# Reading a nanobody interface on a YacC family protein

The surface our nanobody covers is mostly helical, with acidic side chains lying beside a patch of hydrophobic ones. It belongs to a YacC family pilotin-like protein from Enterobacterales.

Target sequence: MKKFLQLMCLSTLLTWSASSLALTESEAEDMADLTAVFVFLKNDCGYQNLPNGQIRRALVFFAQQNQWDLSNYETYNMKALGEDSYRDLSGIAIPTAKKCKALARDSLSLLAYVK

Starting nanobody: EVQLLESGGGLVQPGGSLRLSCAASGRDSFSFATGWFRQAPGKGREFVATIRLISGRTYYGDSVKGRFTISRDNSKNTAYLQMNSLRAEDTAVYYCAAARMPIGGYAAPEFYDYWGQGTQVTVSS

This is the structural model for those sequences.
């Protein structure tokens, strides 16, 4: 949203820095973490009716808004990364009800940008 | 709502240690990353350290690697910055920052959504 300034877009295109070449390890981790949040909301927080398609579109939209280059996506084992993130999220020593409340507040709004 | 409150700053001699705390108000706050930045007079904010909540992975600025350690106590919703072997160049206001969403990066202020008011650290010979 704040990244739609046309002058900044032109300058960004001319630099062709590492950010335009491929998904970084940190960005792949963030994709996995966000995936795990939506899985946690569906499986552990009572949001079982969230459509998987809308979740996937929201993740792609999020990556596009951050200008992440997904061209090397398949070089990461994203299924394994997502499963690891879900296990780690589930294992954080915070009560599940509190996780659900905070994550729903902060993450469900992303779904409003897609349908 | 989330507010970040830094504490633990003060005056210390070179070679000394301080531990900064960043407490999030509200027991229900949850952040994908918590980080520390610092700002000396007349300079921009410099990245110090960040910790990722889910993975626990930590990242440090080059000027502090090996001397500073970031950690998190989830039961207290508090992040800590242990600062050892302090130098005059470490004198700055230290700001805690948090990101509510995955951020794609860690070392620049624009990746963080919430900021504390800052705590002064002064290292003086």
């Amino acid at each position: 949203m704040k990244k739609f300034l046309q002058l900044m877009c032109l300058s960004t295109l001319l630099t062709w820095s590492a950010s335009s070449l491929a998904l970084t390890e940190s960005e792949a981790e963030d994709m996995a973490d966000l995936t795990a949040v939506f899985v946690f909301l569906k499986n552990d927080c009572g949001y079982q009716n969230l459509p998987n398609g809308q979740i996937r579109r929201a993740l792609v939209f999020f990556a596009q808004q951050n200008q992440w280059d997904l061209s090397n996506y398949e070089t990461y084992n994203m299924k394994a990364l997502g499963e690891d993130s879900y296990r780690d999220l589930s294992g954080i020593a915070i009560p599940t009800a509190k996780k659900c409340k905070a994550l729903a507040r902060d993450s469900l709004s992303l779904l409003a940008y897609v349908k | 709502e989330v507010q970040l409150l830094e504490s633990g700053g003060g005056l210390v001699q070179p070679g000394g240690s301080l531990r900064l705390s960043c407490a999030a108000s509200g027991r229900d706050s949850f952040s994908f990353a918590t980080g520390w930045f610092r700002q000396a007079p007349g300079k921009g904010r410099e990245f110090v350290a960040t910790i990722r909540l889910i993975s626990g992975r930590t990242y440090y600025g080059d000027s502090v690697k090996g001397r500073f350690t970031i950690s998190r106590d989830n039961s207290k919703n508090t992040a800590y910055l242990q600062m050892n072997s302090l130098r005059a160049e470490d004198t700055a206001v230290y700001y805690c920052a948090a990101a509510r969403m995955p951020i794609g990066g860690y070392a620049a202020p624009e990746f963080y959504d919430y900021w504390g008011q800052g705590t002064q650290v002064t290292v003086s010979s």

Every structure here is computed, and every outcome comes from a model's scoring of the interface, with nothing measured. Residues are numbered sequentially along each chain, without an antibody numbering scheme.

At the outset, the binder's CDR1 lays Phe30 and Phe32 against hydrophobic target residues. In CDR2, Arg52 and Arg57 pair with target Asp30 and Glu29. CDR3 contacts target Asp30 through its backbone and target Asp106 through Arg100. All swaps are in the binder, and we compare each variant with the parent sequence, meaning the best design so far.

## 1. Position 30

Our first swap, p.Phe30Tyr, is predicted to impair binding. The binder's phenylalanine rests against target Ile94, Ala102 and Leu103, whereas tyrosine keeps only Ile94. The added hydroxyl probably sits poorly in this nonpolar patch.

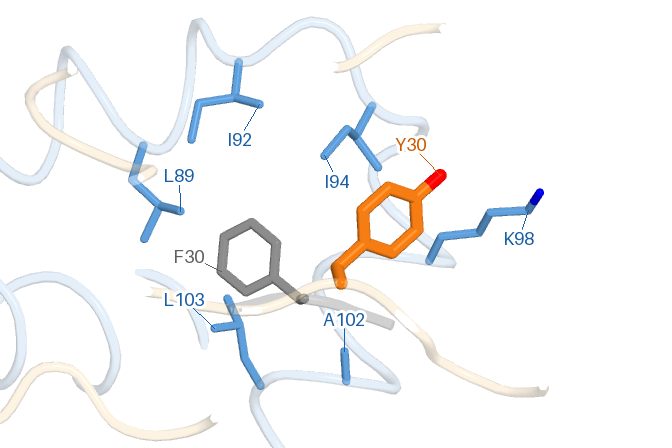
Here is p.Phe30Tyr near target Ile94, Ala102 and Leu103, with the old side chain gray, the new one orange and target residues blue. Each close-up shows one of several predicted models, with close polar atoms joined by dashes; the text goes by what most predictions agree on, which may be fewer bonds.

## 2. Positions 100, 101 and 102

The variant p.Arg100Asp/p.Met101Pro/p.Pro102Ser is predicted to be severely damaging. The model cannot place it reliably. In the parent sequence, these residues contact target Asp106, Asp30 and Leu34. Replacing a salt-bridging arginine with an acid could bring repulsion, though the other swaps may matter too.

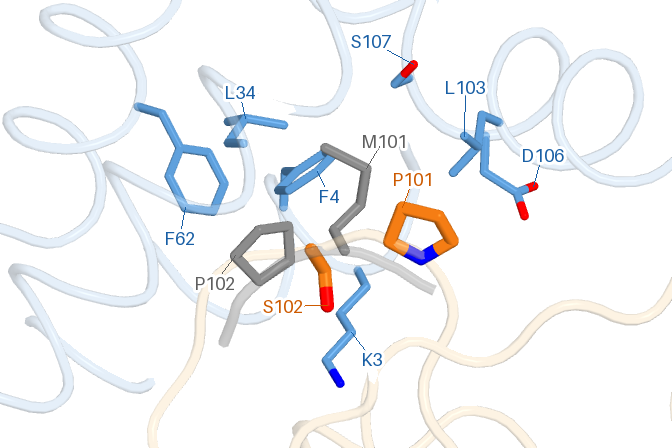
The swaps p.Met101Pro/p.Pro102Ser appear with target residues including Leu34, Phe62 and Asp106.

## 3. Position 55

By the score, p.Ser55Asn is inferior. Serine only grazes target Glu29 and Asp88, and asparagine adds just a faint touch on Asp33. Meanwhile, binder Ile54 loses its packing against target Asp88, so the larger residue may unsettle its neighbor.

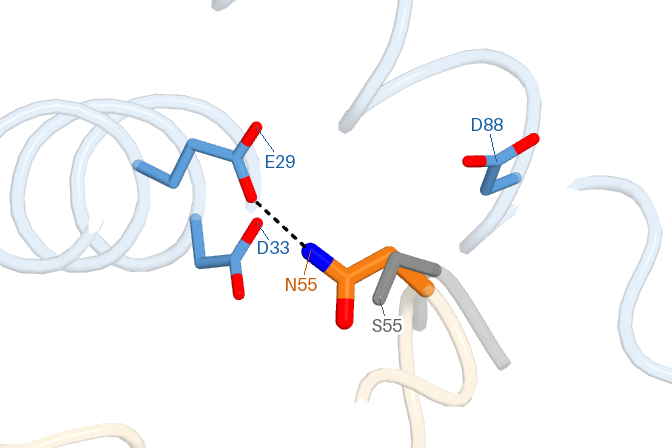
We see p.Ser55Asn beside target Glu29, Asp33 and Asp88.

## 4. Position 53

The swap p.Leu53Trp is predicted to be tolerated, with no clear change. Leucine packs against target Ile92, while the bigger indole merely brushes it. New packing of binder Arg52 and Arg57 against target Glu29 may compensate. We keep leucine.

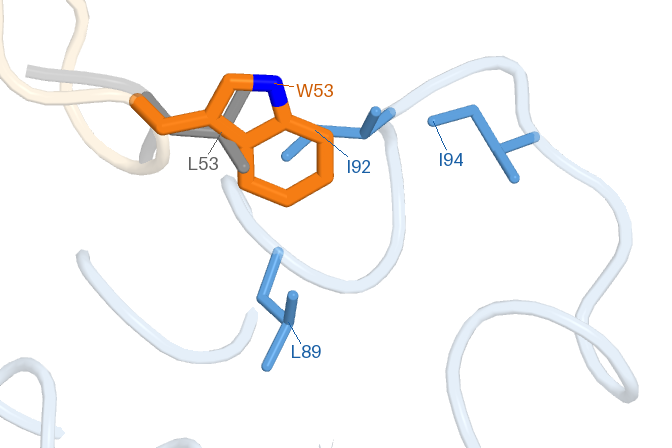
This view shows p.Leu53Trp with target Leu89, Ile92 and Ile94.

## 5. Positions 30, 102 and 106

Together, p.Phe30Tyr/p.Pro102Arg/p.Tyr106Phe are predicted to impair binding sharply. No dependable pose emerges. The tyrosine swap at 30 is unfavorable alone, and this variant also removes the proline that lies against target Asp30 and Leu34. We cannot apportion the loss.

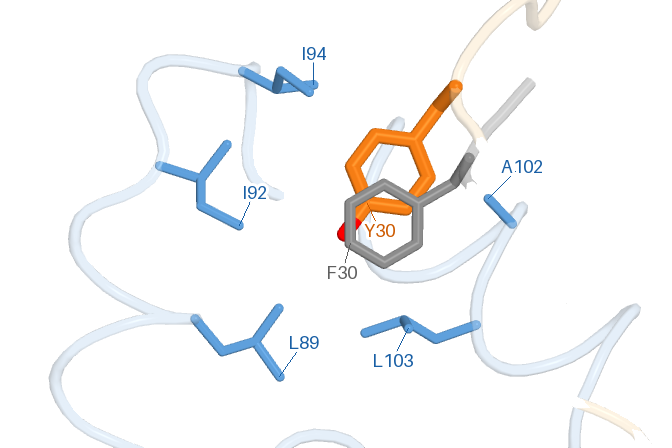
The swap p.Phe30Tyr is drawn among target Ile92, Ile94, Ala102 and Leu103.

## 6. Positions 34, 57 and 111

The variant p.Thr34Met/p.Arg57Lys/p.Phe111Lys is superior by the score and becomes the parent sequence. Binder Lys57 preserves the salt bridge to target Glu29, Lys111 comes within reach of target Asn66, and position 34 still has no steady contact. Binder Arg52 gives up target Ser26 but gains Glu29 contacts and a bridge to Asp33. Fuller engagement of the acids may explain the gain, though no swap is isolated.

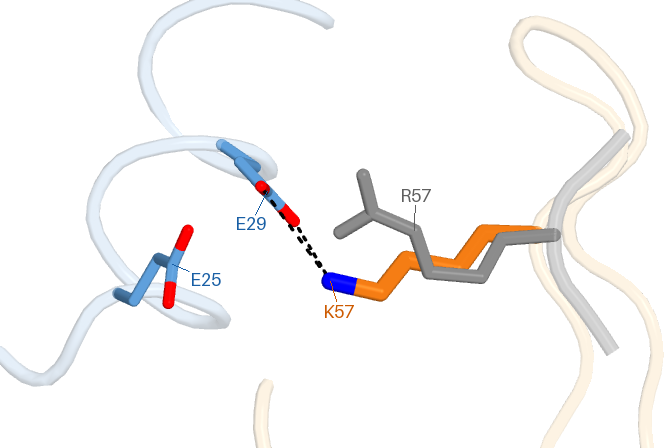
Here p.Arg57Lys appears with target Glu25 and Glu29.

## 7. Positions 28, 108 and 111

For p.Asp28Thr/p.Ala108Pro/p.Lys111Tyr, the prediction is a large impairment of binding. Binder position 28 loses its packing on target Lys101 and Ala102, while Tyr111 settles against target Asn66. Binder Gly104 and Tyr106 lose hydrogen bonds to target Ser26 and Asp30, respectively. Proline at 108, itself away from the target, might be reshaping CDR3.

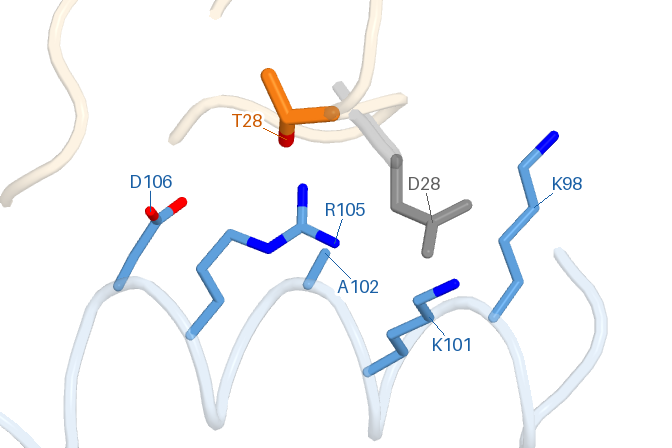
The close-up shows p.Asp28Thr near target Lys101, Ala102 and Arg105.

## 8. Position 55

The swap p.Ser55Phe is predicted to be damaging. Where serine hardly reaches the target, phenylalanine packs against its Asp84, Ser85 and Asp88 and adds a backbone hydrogen bond. But binder Arg52 loses its packing and backbone bond with target Glu29. Both larger replacements at 55 fare worse, suggesting that a small residue suits this polar edge.

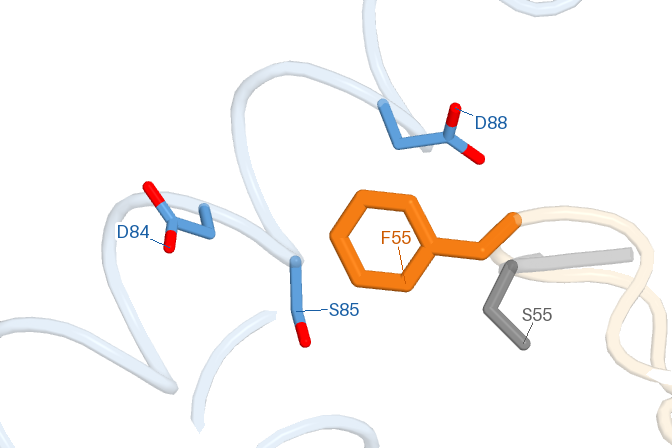
We see p.Ser55Phe with target Asp84, Ser85 and Asp88.

## 9. Positions 32, 59 and 102

The combination p.Phe32Leu/p.Tyr59Leu/p.Pro102Met is far inferior by the score. Binder position 32 stops packing against target Asp33 and Val37, position 59 loses its hydrogen bond to target Ser26, and methionine fails to reproduce proline's fit against target Asp30 and Phe62. Hydrophobicity alone seems a poor substitute for the shapes of these rings.

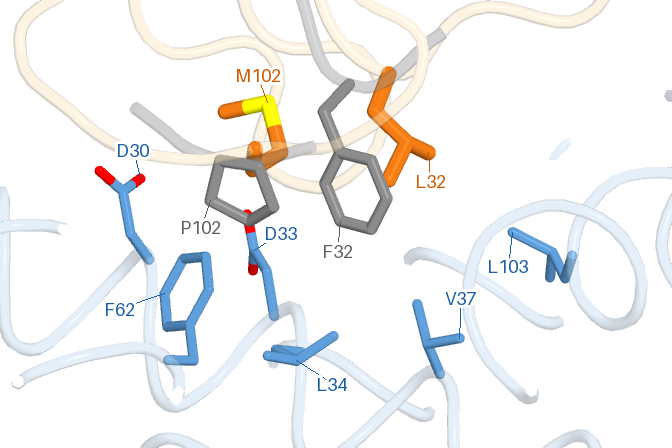
The swaps p.Phe32Leu/p.Pro102Met are shown with target Asp30, Asp33, Val37 and Phe62.

## 10. Positions 30, 104 and 111

Next, p.Phe30Asn/p.Gly104His/p.Lys111Asp is predicted to be highly damaging. Its placement is too uncertain for us to read contacts. It puts a polar amide where phenylalanine meets target Ile92 and Leu103, and a bulky ring where glycine's backbone bonds to target Ser26 and Asp30. Either could be costly, as could the charge reversal.

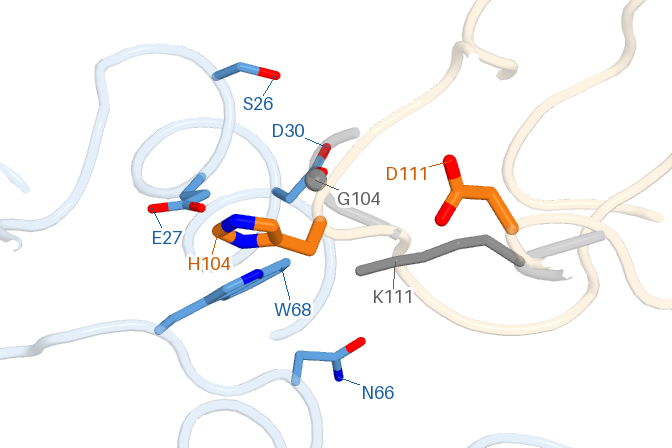
With the variant laid onto the earlier pose, p.Gly104His/p.Lys111Asp appear near target Ser26, Asp30 and Asn66.

## 11. Positions 31 and 103

The pair p.Ser31Tyr/p.Ile103Pro is predicted to improve binding, and we carry both forward. Position 31 has no steady contact before or after, and proline, like isoleucine, only skims target Asp30 and Trp68. Elsewhere, binder Phe30 gains packing on target Leu89, and binder Tyr106 on target Ser26. Proline may steady CDR3, but the two swaps remain entangled.

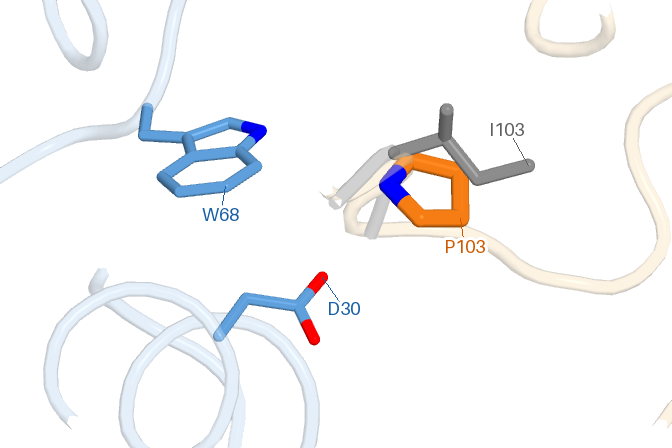
This is p.Ile103Pro beside target Asp30 and Trp68.

## 12. Positions 34, 57 and 103

Restoring three original residues with p.Met34Thr/p.Lys57Arg/p.Pro103Ile is inferior by the score. Arginine still bridges to target Glu29, and the other two positions change little in their contacts. Binder Tyr106 does lose its packing on target Ser26, which fits an indirect role for Pro103 without proving it.

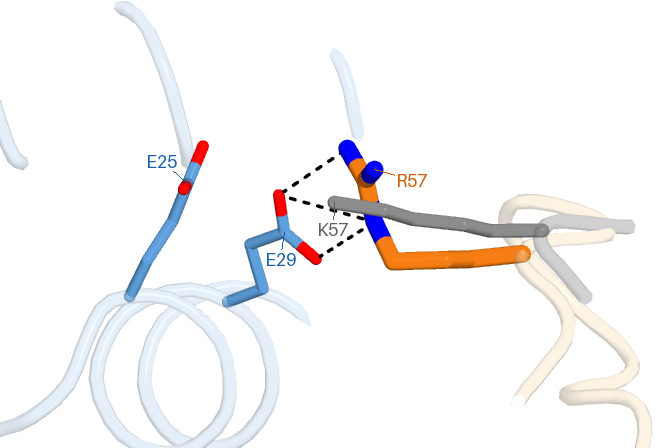
The swap p.Lys57Arg is drawn with target Glu25 and Glu29.

## 13. Positions 59 and 102

We find that p.Tyr59Asn/p.Pro102Lys is predicted to impair binding greatly. Position 59 loses its light contact with target Ser26 and Glu29. Lysine at 102 gives up proline's packing on target Asp30 and Phe62 and forms no salt bridge. Positive charge apparently needs the right placement, even near acids.

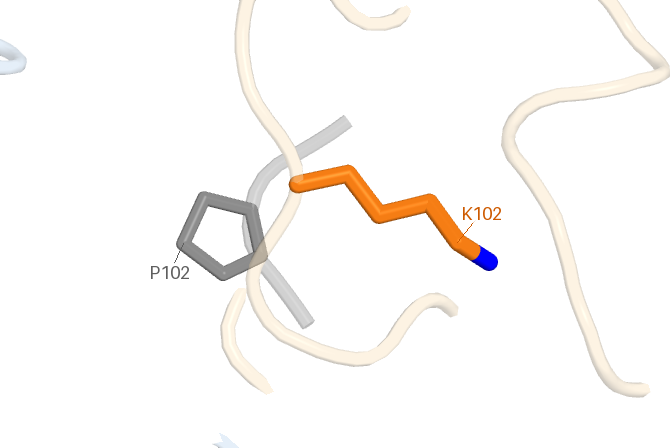
The old binder is laid onto the new pose for p.Pro102Lys, with no target residue close enough to draw.

## 14. Position 28

The swap p.Asp28Glu is predicted to be neutral. The longer acid keeps the backbone hydrogen bond with target Arg105 and reaches target Lys98 for a salt bridge. That pairing may be too exposed to water to add much, and aspartate stays.

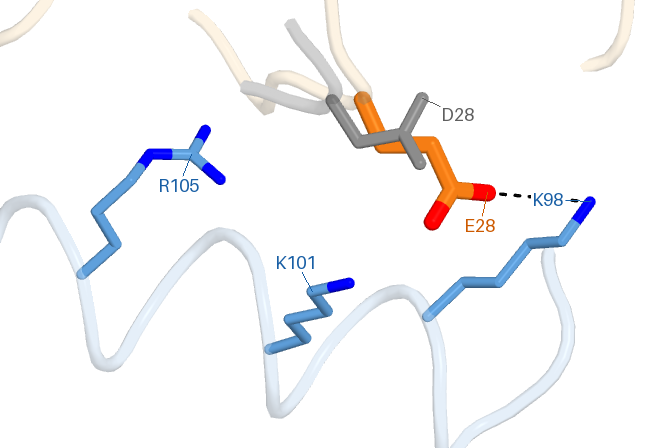
Here p.Asp28Glu appears with target Lys98, Lys101 and Arg105.

## 15. Positions 59, 100 and 104

By the score, p.Tyr59Thr/p.Arg100Ser/p.Gly104Ser is markedly inferior. Binder Thr59 has no steady contact, and Ser100 touches target Asp106 without the salt bridge. Position 104 trades its backbone bonds with target Ser26 and Asp30 for contacts with Asn66 and Trp68. Binder Arg52 also loses its bridge to target Asp33, suggesting a wider shift.

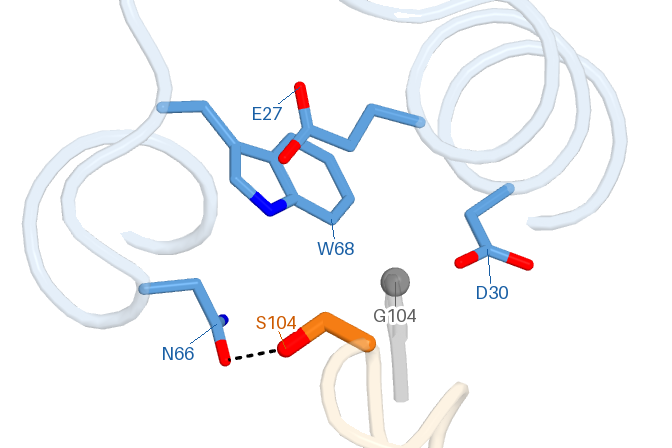
We see p.Gly104Ser among target Glu27, Asp30, Asn66 and Trp68.

## 16. Positions 100 and 106

The variant p.Arg100Lys/p.Tyr106Leu is predicted to be very damaging. Lysine retains the salt bridge to target Asp106. Leucine, however, loses tyrosine's packing on target Ser26 and Asp30 and its hydrogen bond to Asp30. That makes the missing phenol the likelier cause, although neither swap is tested alone.

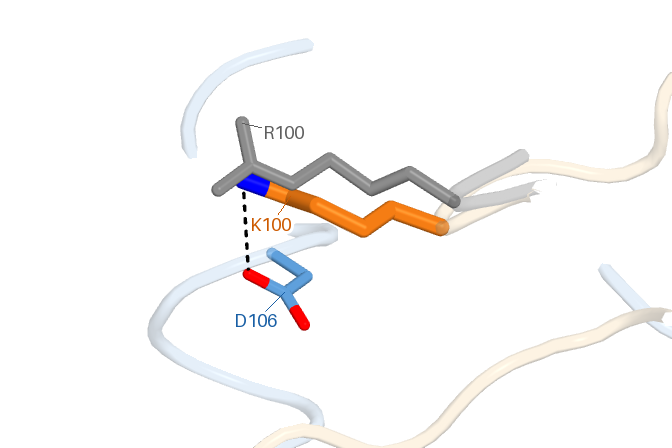
The close-up shows p.Arg100Lys with target Asp106.

## 17. Position 105

On its own, p.Gly105Asp is predicted to be advantageous, and it joins the parent sequence. Neither residue makes steady contact with the target, and binder Phe30 simply exchanges target Leu89 for Ala102. The contacts do not explain this gain, though an effect on loop shape is possible.

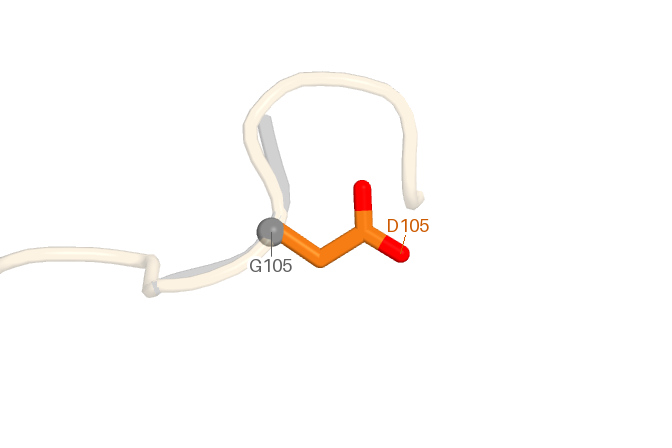
The swap p.Gly105Asp is shown with no target residue near enough to draw.

## 18. Positions 28, 57 and 108

The variant p.Asp28Thr/p.Lys57Arg/p.Ala108Pro is predicted to impair binding. Binder Thr28 gains a hydrogen bond to target Arg105, while Pro108 stays clear of the target. Arginine at 57 abandons lysine's bridges to target Glu25 and Glu29 for Asp33, Leu81 and Ser85. Binder Phe32 loses target Val37, so the new contacts may come at the expense of better ones.

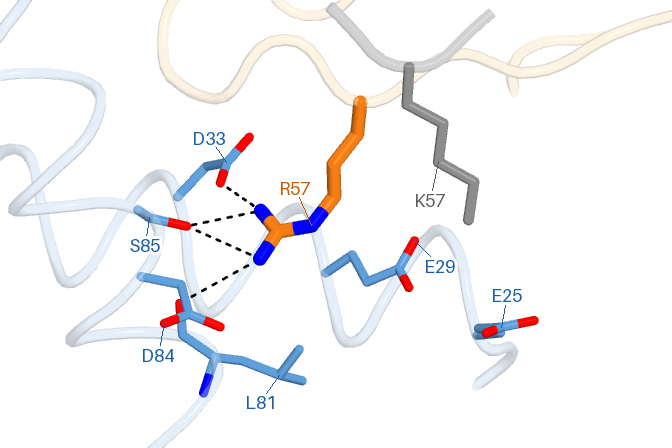
Here is p.Lys57Arg with target Glu25, Glu29, Asp33, Leu81 and Ser85.

## 19. Positions 52, 100 and 106

The set p.Arg52Glu/p.Arg100Lys/p.Tyr106Trp is predicted to be severely damaging. Binder Arg52 bridges target Glu29, Asp30 and Asp33, whereas glutamate brings like charge close to the last two. Repulsion probably contributes. In addition, Lys100 makes no bridge to target Asp106 here, and tryptophan loses tyrosine's hydrogen bond to target Asp30.

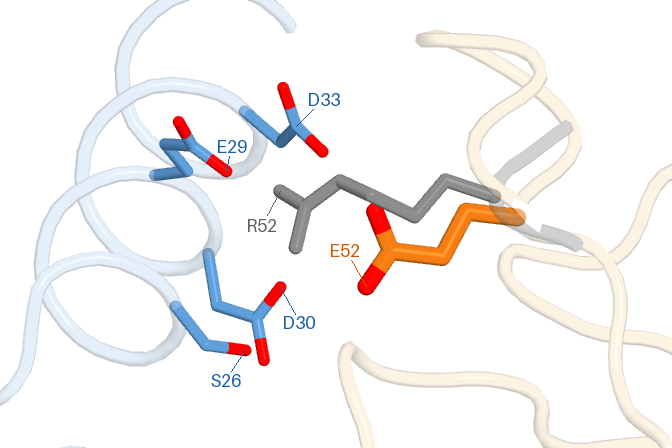
This view shows p.Arg52Glu near target Ser26, Glu29, Asp30 and Asp33.

## What this target wants

The best design comes from variant 17 and carries p.Ser31Tyr/p.Thr34Met/p.Arg57Lys/p.Ile103Pro/p.Gly105Asp/p.Phe111Lys. It is far superior to the start by the score, and its interface is modelled with confidence.

Final nanobody: EVQLLESGGGLVQPGGSLRLSCAASGRDSFYFAMGWFRQAPGKGREFVATIRLISGKTYYGDSVKGRFTISRDNSKNTAYLQMNSLRAEDTAVYYCAAARMPPGDYAAPEKYDYWGQGTQVTVSS

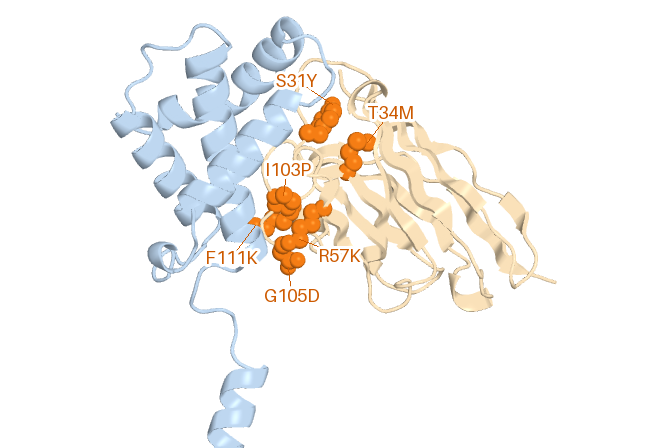
The whole final complex shows the target in pale blue, the binder in pale orange and the changed side chains as orange spheres.

The predictions favor positive charge aimed at the target's acids: binder Arg52 at Glu29, Asp30 and Asp33, Lys57 at Glu25 and Glu29, and Arg100 at Asp106. They also favor fitted nonpolar side chains. Binder Phe30 covers target Ile92, Ala102 and Leu103, Phe32 meets Leu34 and Val37, Ile54 reaches Leu89, and Met101 lies against Leu34, Phe62 and Leu110.

Around target Asp30, they favor keeping binder Pro102 for packing, Gly104 for backbone bonds and Tyr106 for its ring and hydroxyl. Binder Lys111 adds a hydrogen bond to target Asn66. Much of this evidence comes from combined swaps, so individual contributions remain uncertain.

The predictions discourage polar groups at binder position 30, larger residues at 55, acids at 52 or 100, and replacement of Pro102, Gly104 or Tyr106. An extra contact is no guarantee of a gain, and the favored swaps mostly lie at or beyond the interface's edge, leaving its central residues in place.